The starting design was an 88-residue minibinder against the gliding motility lipoprotein GldH from a Flavobacteriales bacterium. All structures here were computed, and every statement about binding is a prediction from a modelled interface, not a measurement.

Target sequence: MTNRHVFITALVTLTLFVSSCDQEQFFFEAKVIEQGEWPLDYSPFFSFNTTDTSSYLDFYLDIRNNEKYRYRNIYTFIDMTFPNGRQLKDTIHFPNMATSDGAWTGKGIGGSYDNSILYKSRKKLPLPGDYKIKVTHAMRDTVLVGIEKVGIHIDLHNAK

Starting design: MSEEDLIEEAMDDFMEDDDEDDVILTEEEIERLFASMPGGEGGRPSERARRFFIREMLERQAERQQRRPLAPIRRRLRRLRRRLRRRQ

This is the structural model for those sequences.
Amino acid sequence: MTNRHVFITALVTLTLFVSSCDQEQFFFEAKVIEQGEWPLDYSPFFSFNTTDTSSYLDFYLDIRNNEKYRYRNIYTFIDMTFPNGRQLKDTIHFPNMATSDGAWTGKGIGGSYDNSILYKSRKKLPLPGDYKIKVTHAMRDTVLVGIEKVGIHIDLHNAK
Amino acid sequence: MSEEDLIEEAMDDFMEDDDEDDVILTEEEIERLFASMPGGEGGRPSERARRFFIREMLERQAERQQRRPLAPIRRRLRRLRRRLRRRQ
């Protein structure tokens, strides 16, 4: 009955939350690693088509590990093929899958931990067309145990 | 500027690494890097993984060197343009 001020305040607060959480996703895809065993000769493959060459973008490698993963770090090769067939070949080292005390730093409950690794920041795509991204593990193992998913996500870069 | 020149500049901007002080590693230094990494079957690295890593690192390093002849000059020019704009 006299709760109009509370309702209006709650509505304004909700509107502000929606506005402040504006993080636009440009691309997201993940591949399940069968049985959590990532072979050296398996390279998860991601593709997208776009005409947007003016937005600034942030590129993330997404890695889900479980309790069987034995290392604090991961090396990967990330290869991008542009619409004109040219390639960019990156080497990505992420040193902090776990703390020095062995605690997983990724987000999750129940023995699976999600890591999002920014590897390219505030870049504009140079061409319209089809893009391909390929991820290969660069660890010393022929089969890397304890990796459940490998993904790529790309967000619009917000300078705020 | 021609259209091809604009595309090449955009490609260079995308491919530009903020860390431009790349150290050129010999094959032996790449082998030592790989040997210092954790992992391997029974504490020993896979020979297949070792050959793959060394080949890929050398190839990636060589590709970066082929891109670099004009990159320092272009970075200097871009920084100067930014300074001149900010003084306006």

The binder's first helix laid Met11, Phe14 and Met15 on a hydrophobic patch formed by the target's Phe82, Leu88, Pro126 and their neighbours. A long binder loop ran past the target's Tyr71 and Arg140, and the third helix lay across the strands bearing the target's Phe77, Asp79 and Lys89. Each variant added one mutation to the parent, meaning the best design up to that point.

## Variant 1: Arg60Tyr

Carrying Arg60Tyr, the binder was predicted to bind less readily, so the parent stayed. From the third helix, Arg60 had rested against the target's Phe77 and Lys89, formed a salt bridge with Asp79 and hydrogen bonded to the Asp90 backbone. Tyrosine kept only the Lys89 contact. A new salt bridge from binder Glu56 to that lysine apparently could not compensate.

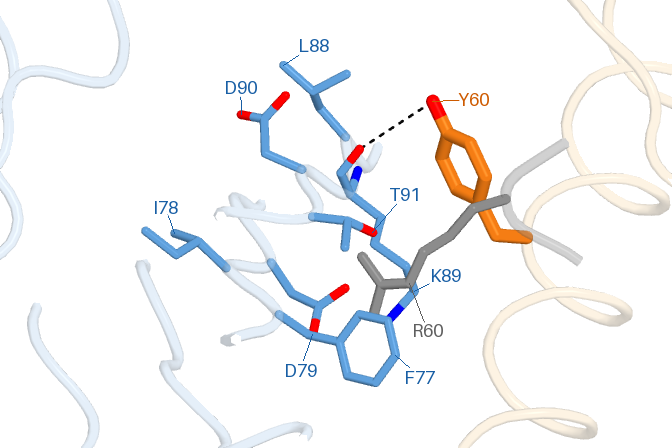
Arg60Tyr near the target's Phe77, Asp79, Lys89 and Asp90, with the old side chain gray, the new one orange and target residues blue. The close-ups each come from a single predicted structure, whose polar contacts are dashed; the discussion ignores those that don't recur across predictions.

## Variant 2: Phe53Val

According to the structural model, Phe53Val increased binding, and this variant became the parent. In the third helix, phenylalanine had touched the target's Phe77 and Ala138, whereas valine reached only Ala138. Binder Ala49 and Met57 gained contacts with the target's Asp141 and Tyr75, while binder Arg48 left the target's Leu40 and Phe52 left Thr136. The smaller side chain probably let the helix settle differently.

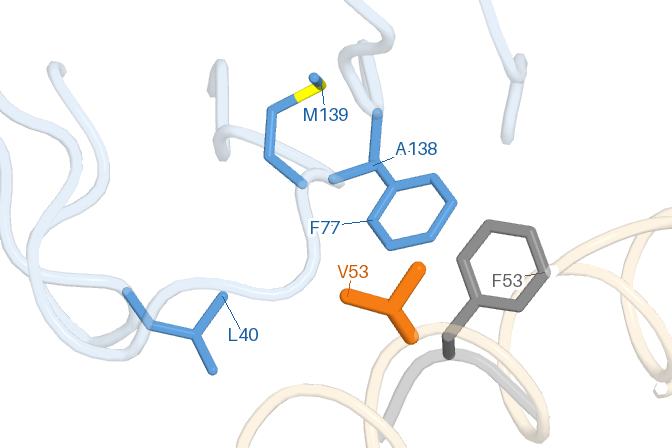
Phe53Val with the target's Leu40, Phe77, Ala138 and Met139.

## Variant 3: Phe52His

With Phe52His, predicted affinity was neither gained nor lost, and the parent was kept. The phenylalanine, also in the third helix, had leaned on the target's Leu40, which the more polar histidine only grazed. That hydrophobic contact seemed to contribute little.

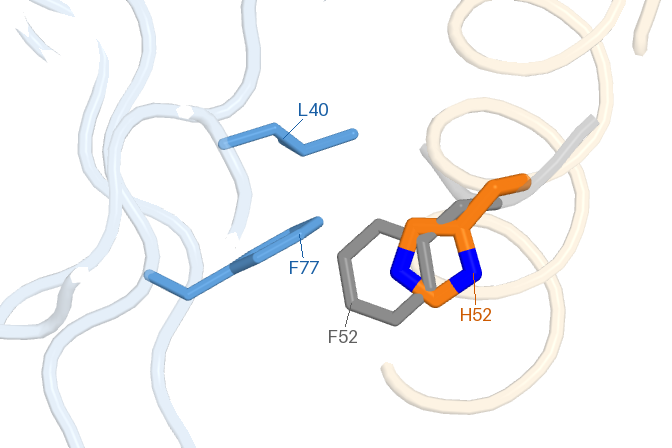
Phe52His beside the target's Leu40 and Phe77.

## Variant 4: Gly42Leu

Applied to this binder, Gly42Leu was predicted to be severely detrimental and was dropped. The loop glycine had only brushed the target's Arg70, yet the variant could not be placed reliably on the target. So slight a contact does not explain this. The loop may have needed glycine's backbone freedom, or lacked room for leucine.

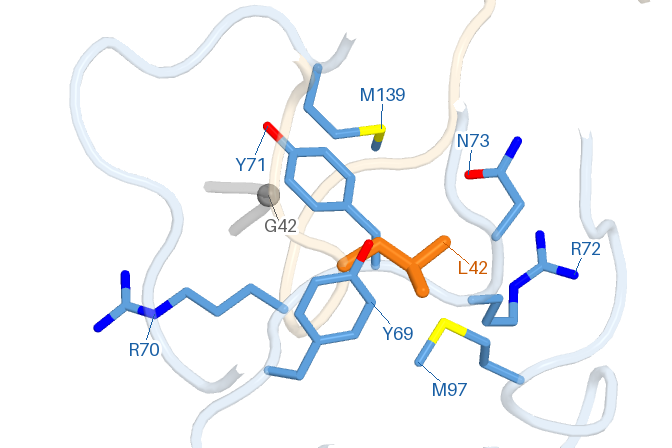
Gly42Leu laid onto the parent's pose, near the target's Tyr69, Arg70, Tyr71 and Arg72.

## Variant 5: Arg60Lys

Given Arg60Lys, the variant was expected to fall far short of the parent and was discarded. No trustworthy bound arrangement emerged, although the positive charge was preserved. Lysine is shorter and lacks arginine's flat guanidinium group with its several hydrogen bond donors, so it probably could not engage the target's Asp79 and the Asp90 backbone together.

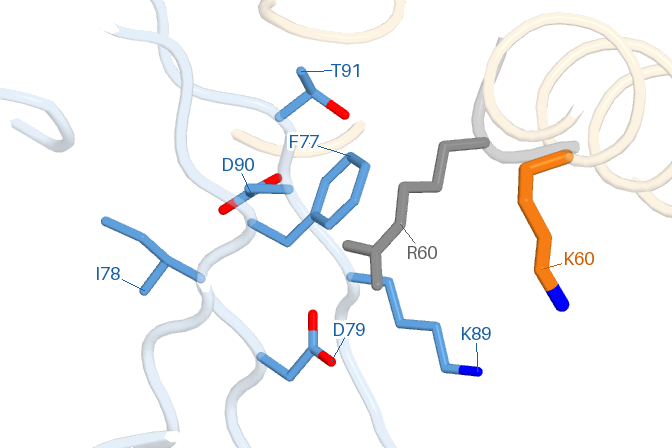
Arg60Lys laid onto the parent's pose, with the target's Phe77, Asp79, Lys89 and Asp90.

## Variant 6: Ser36Pro

For Ser36Pro, the model indicated improved binding, making this the new parent. Both residues made a backbone hydrogen bond to the target's Arg72, so the contacts do not account for the gain. Proline restricts the backbone and may have held this part of the loop in a shape that suited the target.

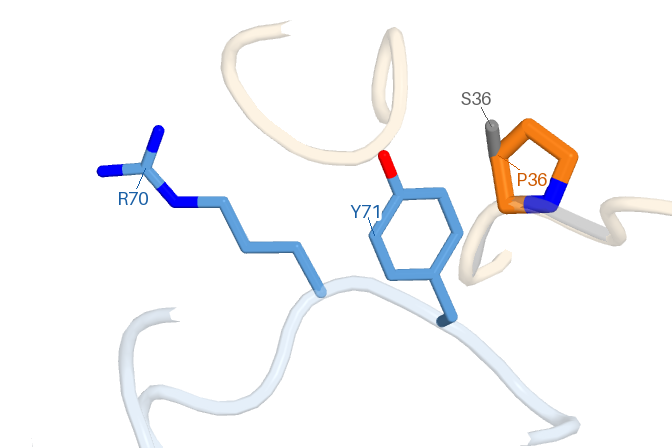
Ser36Pro near the target's Arg70 and Tyr71.

## Variant 7: Ala49Gly

With Ala49Gly, the binder was predicted to bind more readily, and the mutation was carried forward. The alanine, in the third helix, had sat against the target's Arg140 and Asp141, while glycine only skimmed Leu40 and Arg140. Binder Val53 now reached the target's Arg140, and binder Arg44 met Arg70. On the other hand, binder Gly43 lost a backbone hydrogen bond to the target's Tyr71, and Arg60 came close to the like-charged target Lys89. Glycine usually destabilizes a helix, but removing the methyl group may have allowed a better fit here.

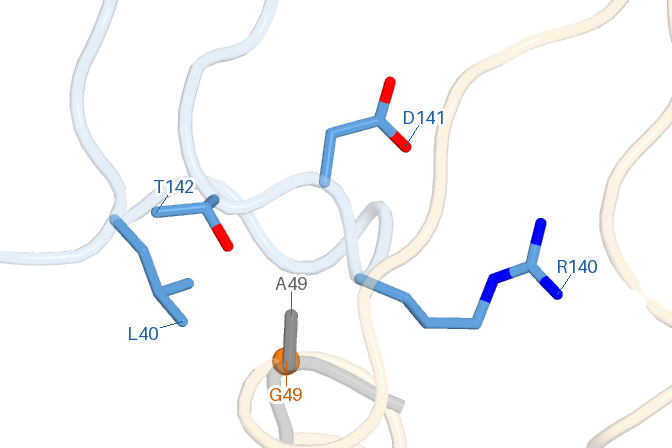
Ala49Gly with the target's Leu40, Arg140, Asp141 and Thr142.

## Variant 8: Arg60Ala

In the structural model, Arg60Ala decreased binding sharply, so the arginine stayed. Alanine made no lasting contact with the target, giving up the Asp79 salt bridge, the Asp90 backbone bond and the packing against Phe77 and Lys89. Binder Arg44 also lost its packing against the target's Arg70. Together with the tyrosine and lysine results, this suggested that the site needed arginine's combination of reach, charge and hydrogen bonding.

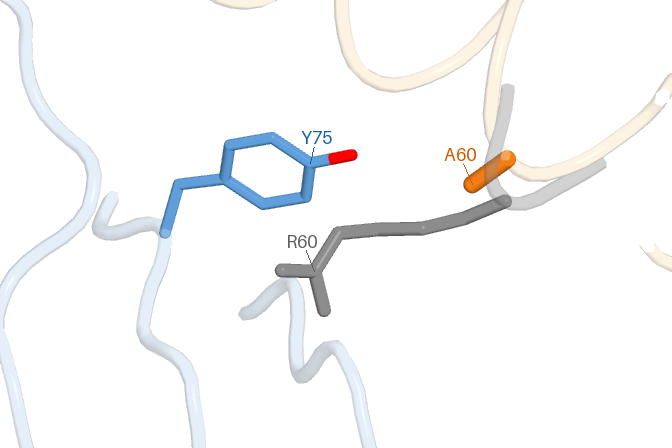
Arg60Ala with the parent laid onto the variant's pose, near the target's Tyr75.

## Variant 9: Glu41Met

As a result of Glu41Met, computed affinity neither rose nor fell, leaving the parent in place. The loop glutamate had formed a salt bridge with the target's Arg70, which methionine hardly reached. Binder Glu31 meanwhile paired with the target's Arg140, so the original bridge was either dispensable or offset by the new one.

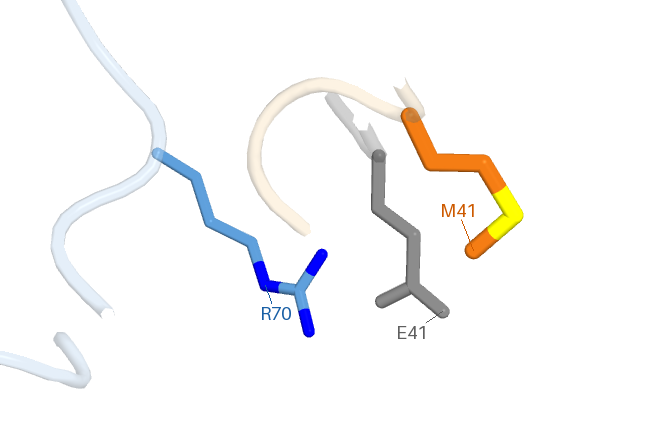
Glu41Met beside the target's Arg70.

## Variant 10: Asp18Asn

Asp18Asn was predicted to be neutral for binding and was not adopted. In the loop after the first helix, the aspartate had made only glancing contact with the target's Lys123. Asparagine hydrogen bonded to the target's Ser121 backbone, while binder Arg44 stopped packing against the target's Arg70. The new bond brought no evident net benefit.

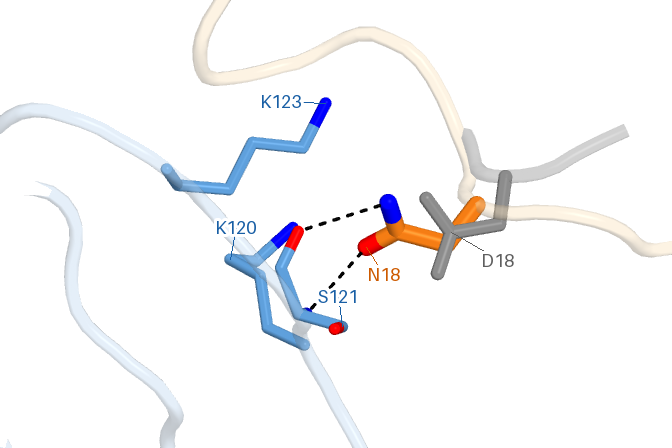
Asp18Asn with the target's Lys120, Ser121 and Lys123.

## Variant 11: Ile7Leu

Given Ile7Leu, the variant was expected to equal the parent, which was retained. Both side chains lay against the target's Leu127 from the first helix, suggesting that either aliphatic shape would do. The salt bridge from binder Glu31 to the target's Arg140 appeared here too.

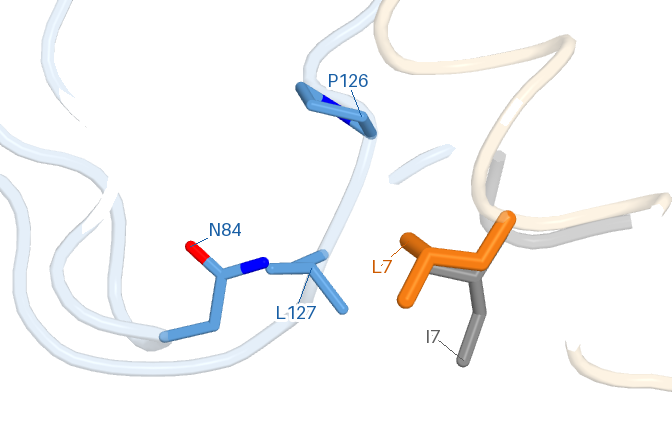
Ile7Leu near the target's Asn84, Pro126 and Leu127.

## Variant 12: Glu56Leu

The prediction for Glu56Leu was badly impaired binding, and it went no further. The glutamate, in the third helix, had lain against the target's Phe77. Leucine might seem a natural partner for an aromatic ring, but the variant had no dependable pose. The contacts leave this unexplained. One possibility is that the glutamate helped position binder Arg60, a helical turn away.

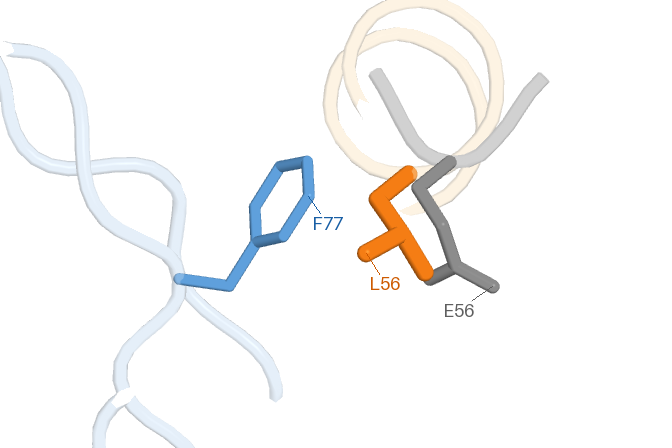
Glu56Leu laid onto the parent's pose, beside the target's Phe77.

## Variant 13: Asp13Thr

Bearing Asp13Thr, the binder was predicted to bind as before, and the parent stood. This first-helix position held the target's Lys123 through a backbone hydrogen bond, which threonine preserved. That was probably why the side chain's charge mattered little.

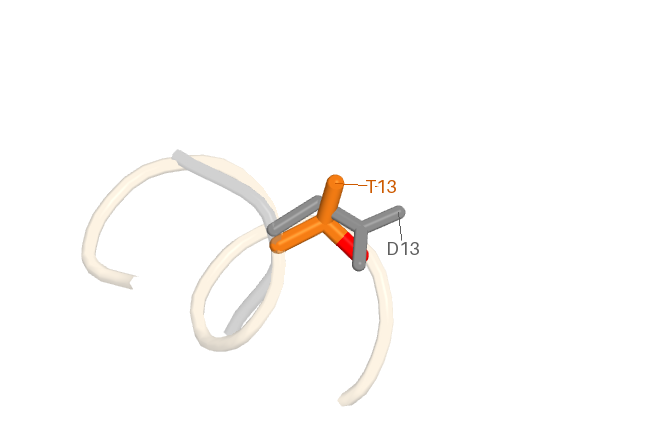
Asp13Thr, with no target residue close enough to be drawn.

## Variant 14: Glu8Met

According to the model, Glu8Met left binding essentially unaffected and was not kept. A salt bridge from the first helix to the target's Arg86 gave way to a marginal methionine contact. Exposed ion pairs often contribute little because water competes for both partners, which may have been the case here.

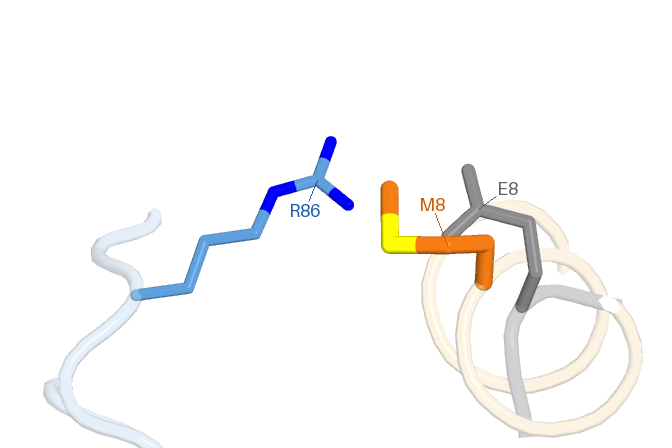
Glu8Met beside the target's Arg86.

## Variant 15: Arg50Gln

With Arg50Gln, much of the predicted affinity was lost, so the parent remained. Arg50, in the third helix, had packed against the target's Arg140, and the glutamine variant could not be docked with any certainty. Simple electrostatics would have favored removing a like charge. Arginines can stack despite their charge, however, and this one may also have supported the binder's own fold.

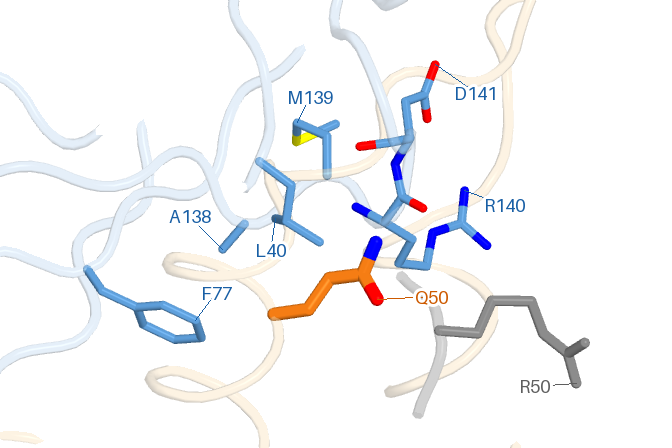
Arg50Gln laid onto the parent's pose, with the target's Phe77, Ala138, Arg140 and Asp141.

## Variant 16: Pro45Phe

Applied to this parent, Pro45Phe was predicted to be neutral and was set aside. Phenylalanine took over the loop proline's contact with the target's Arg140. Binder Arg44 left the target's Arg70 and traded a backbone hydrogen bond to Asp141 for one with Thr142, while binder Gly43 regained its bond to the target's Tyr71. The loop seemed to have found an equivalent arrangement.

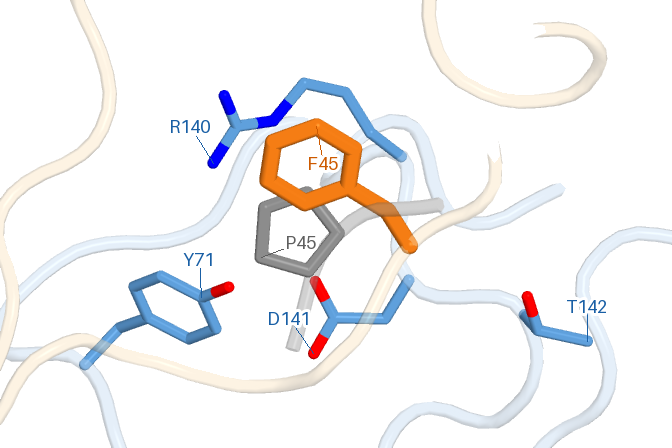
Pro45Phe with the target's Tyr71, Arg140, Asp141 and Thr142.

## Variant 17: Pro45Tyr

Given Pro45Tyr, the variant was expected to match the parent, which again stayed. Tyrosine also rested on the target's Arg140, with the same changes at binder Gly43 and Arg44. Its hydroxyl added no apparent advantage over phenylalanine.

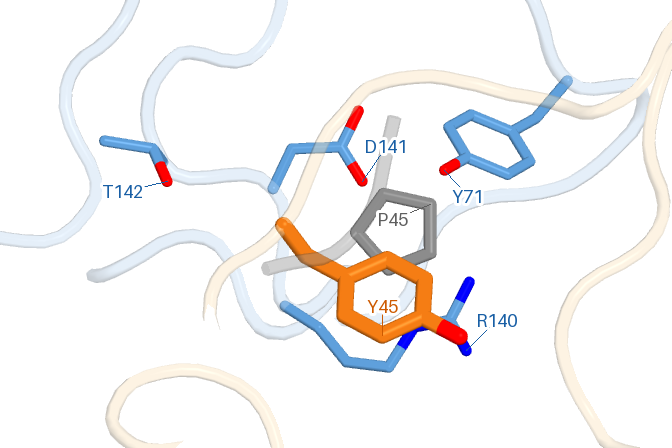
Pro45Tyr with the target's Tyr71, Arg140, Asp141 and Thr142.

## Variant 18: Val53Asp

For Val53Asp, the model indicated heavily impaired binding, and valine was retained. It had nestled against the target's Ala138 and Arg140, whereas aspartate yielded no credible complex despite the nearby positive charge. Burying a carboxylate was probably too costly. With the earlier phenylalanine result, this pointed to a site that preferred a compact nonpolar side chain.

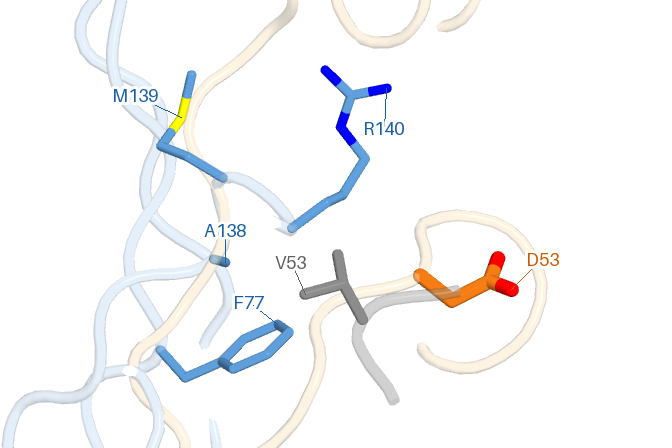
Val53Asp laid onto the parent's pose, with the target's Phe77, Ala138, Met139 and Arg140.

## The best design and what the target wants

The best design was variant 7, which combined Phe53Val, Ser36Pro and Ala49Gly. It was predicted to bind far better than the start, with a confidently modelled interface.

Final design: MSEEDLIEEAMDDFMEDDDEDDVILTEEEIERLFAPMPGGEGGRPSERGRRFVIREMLERQAERQQRRPLAPIRRRLRRLRRRLRRRQ

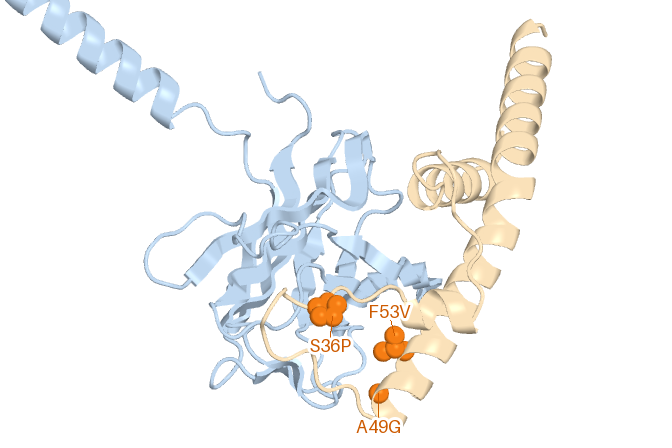
The final complex, with the target pale blue, the binder pale orange and the side chains that differ from the start as orange spheres.

On the third helix, the predictions favored arginine at binder position 60, facing the target's Asp79 and the Asp90 backbone. They also favored a compact hydrophobic residue at 53 against the target's Ala138 and Arg140, glycine over alanine at 49, and keeping Arg50 and Glu56, though each of those two was tested against only one substitute.

In the loop, they favored proline at 36 and glycine at 42. In the final model, binder Phe34 lay against the target's Tyr71, Tyr75, Met139 and Arg140, and binder Met37 against a pocket including Tyr71, Ala98 and Trp104. Binder Met11, Phe14 and Met15 still covered the hydrophobic patch around the target's Phe82. None of these nonpolar residues was mutated, so their importance is inferred from contacts alone.

Binder positions 7, 8, 13, 18, 41, 45 and 52 tolerated the substitutions tried, with no predicted gain. The predictions argued against lysine, alanine or tyrosine at 60, aspartate or a return to phenylalanine at 53, glutamine at 50, and leucine at either 42 or 56.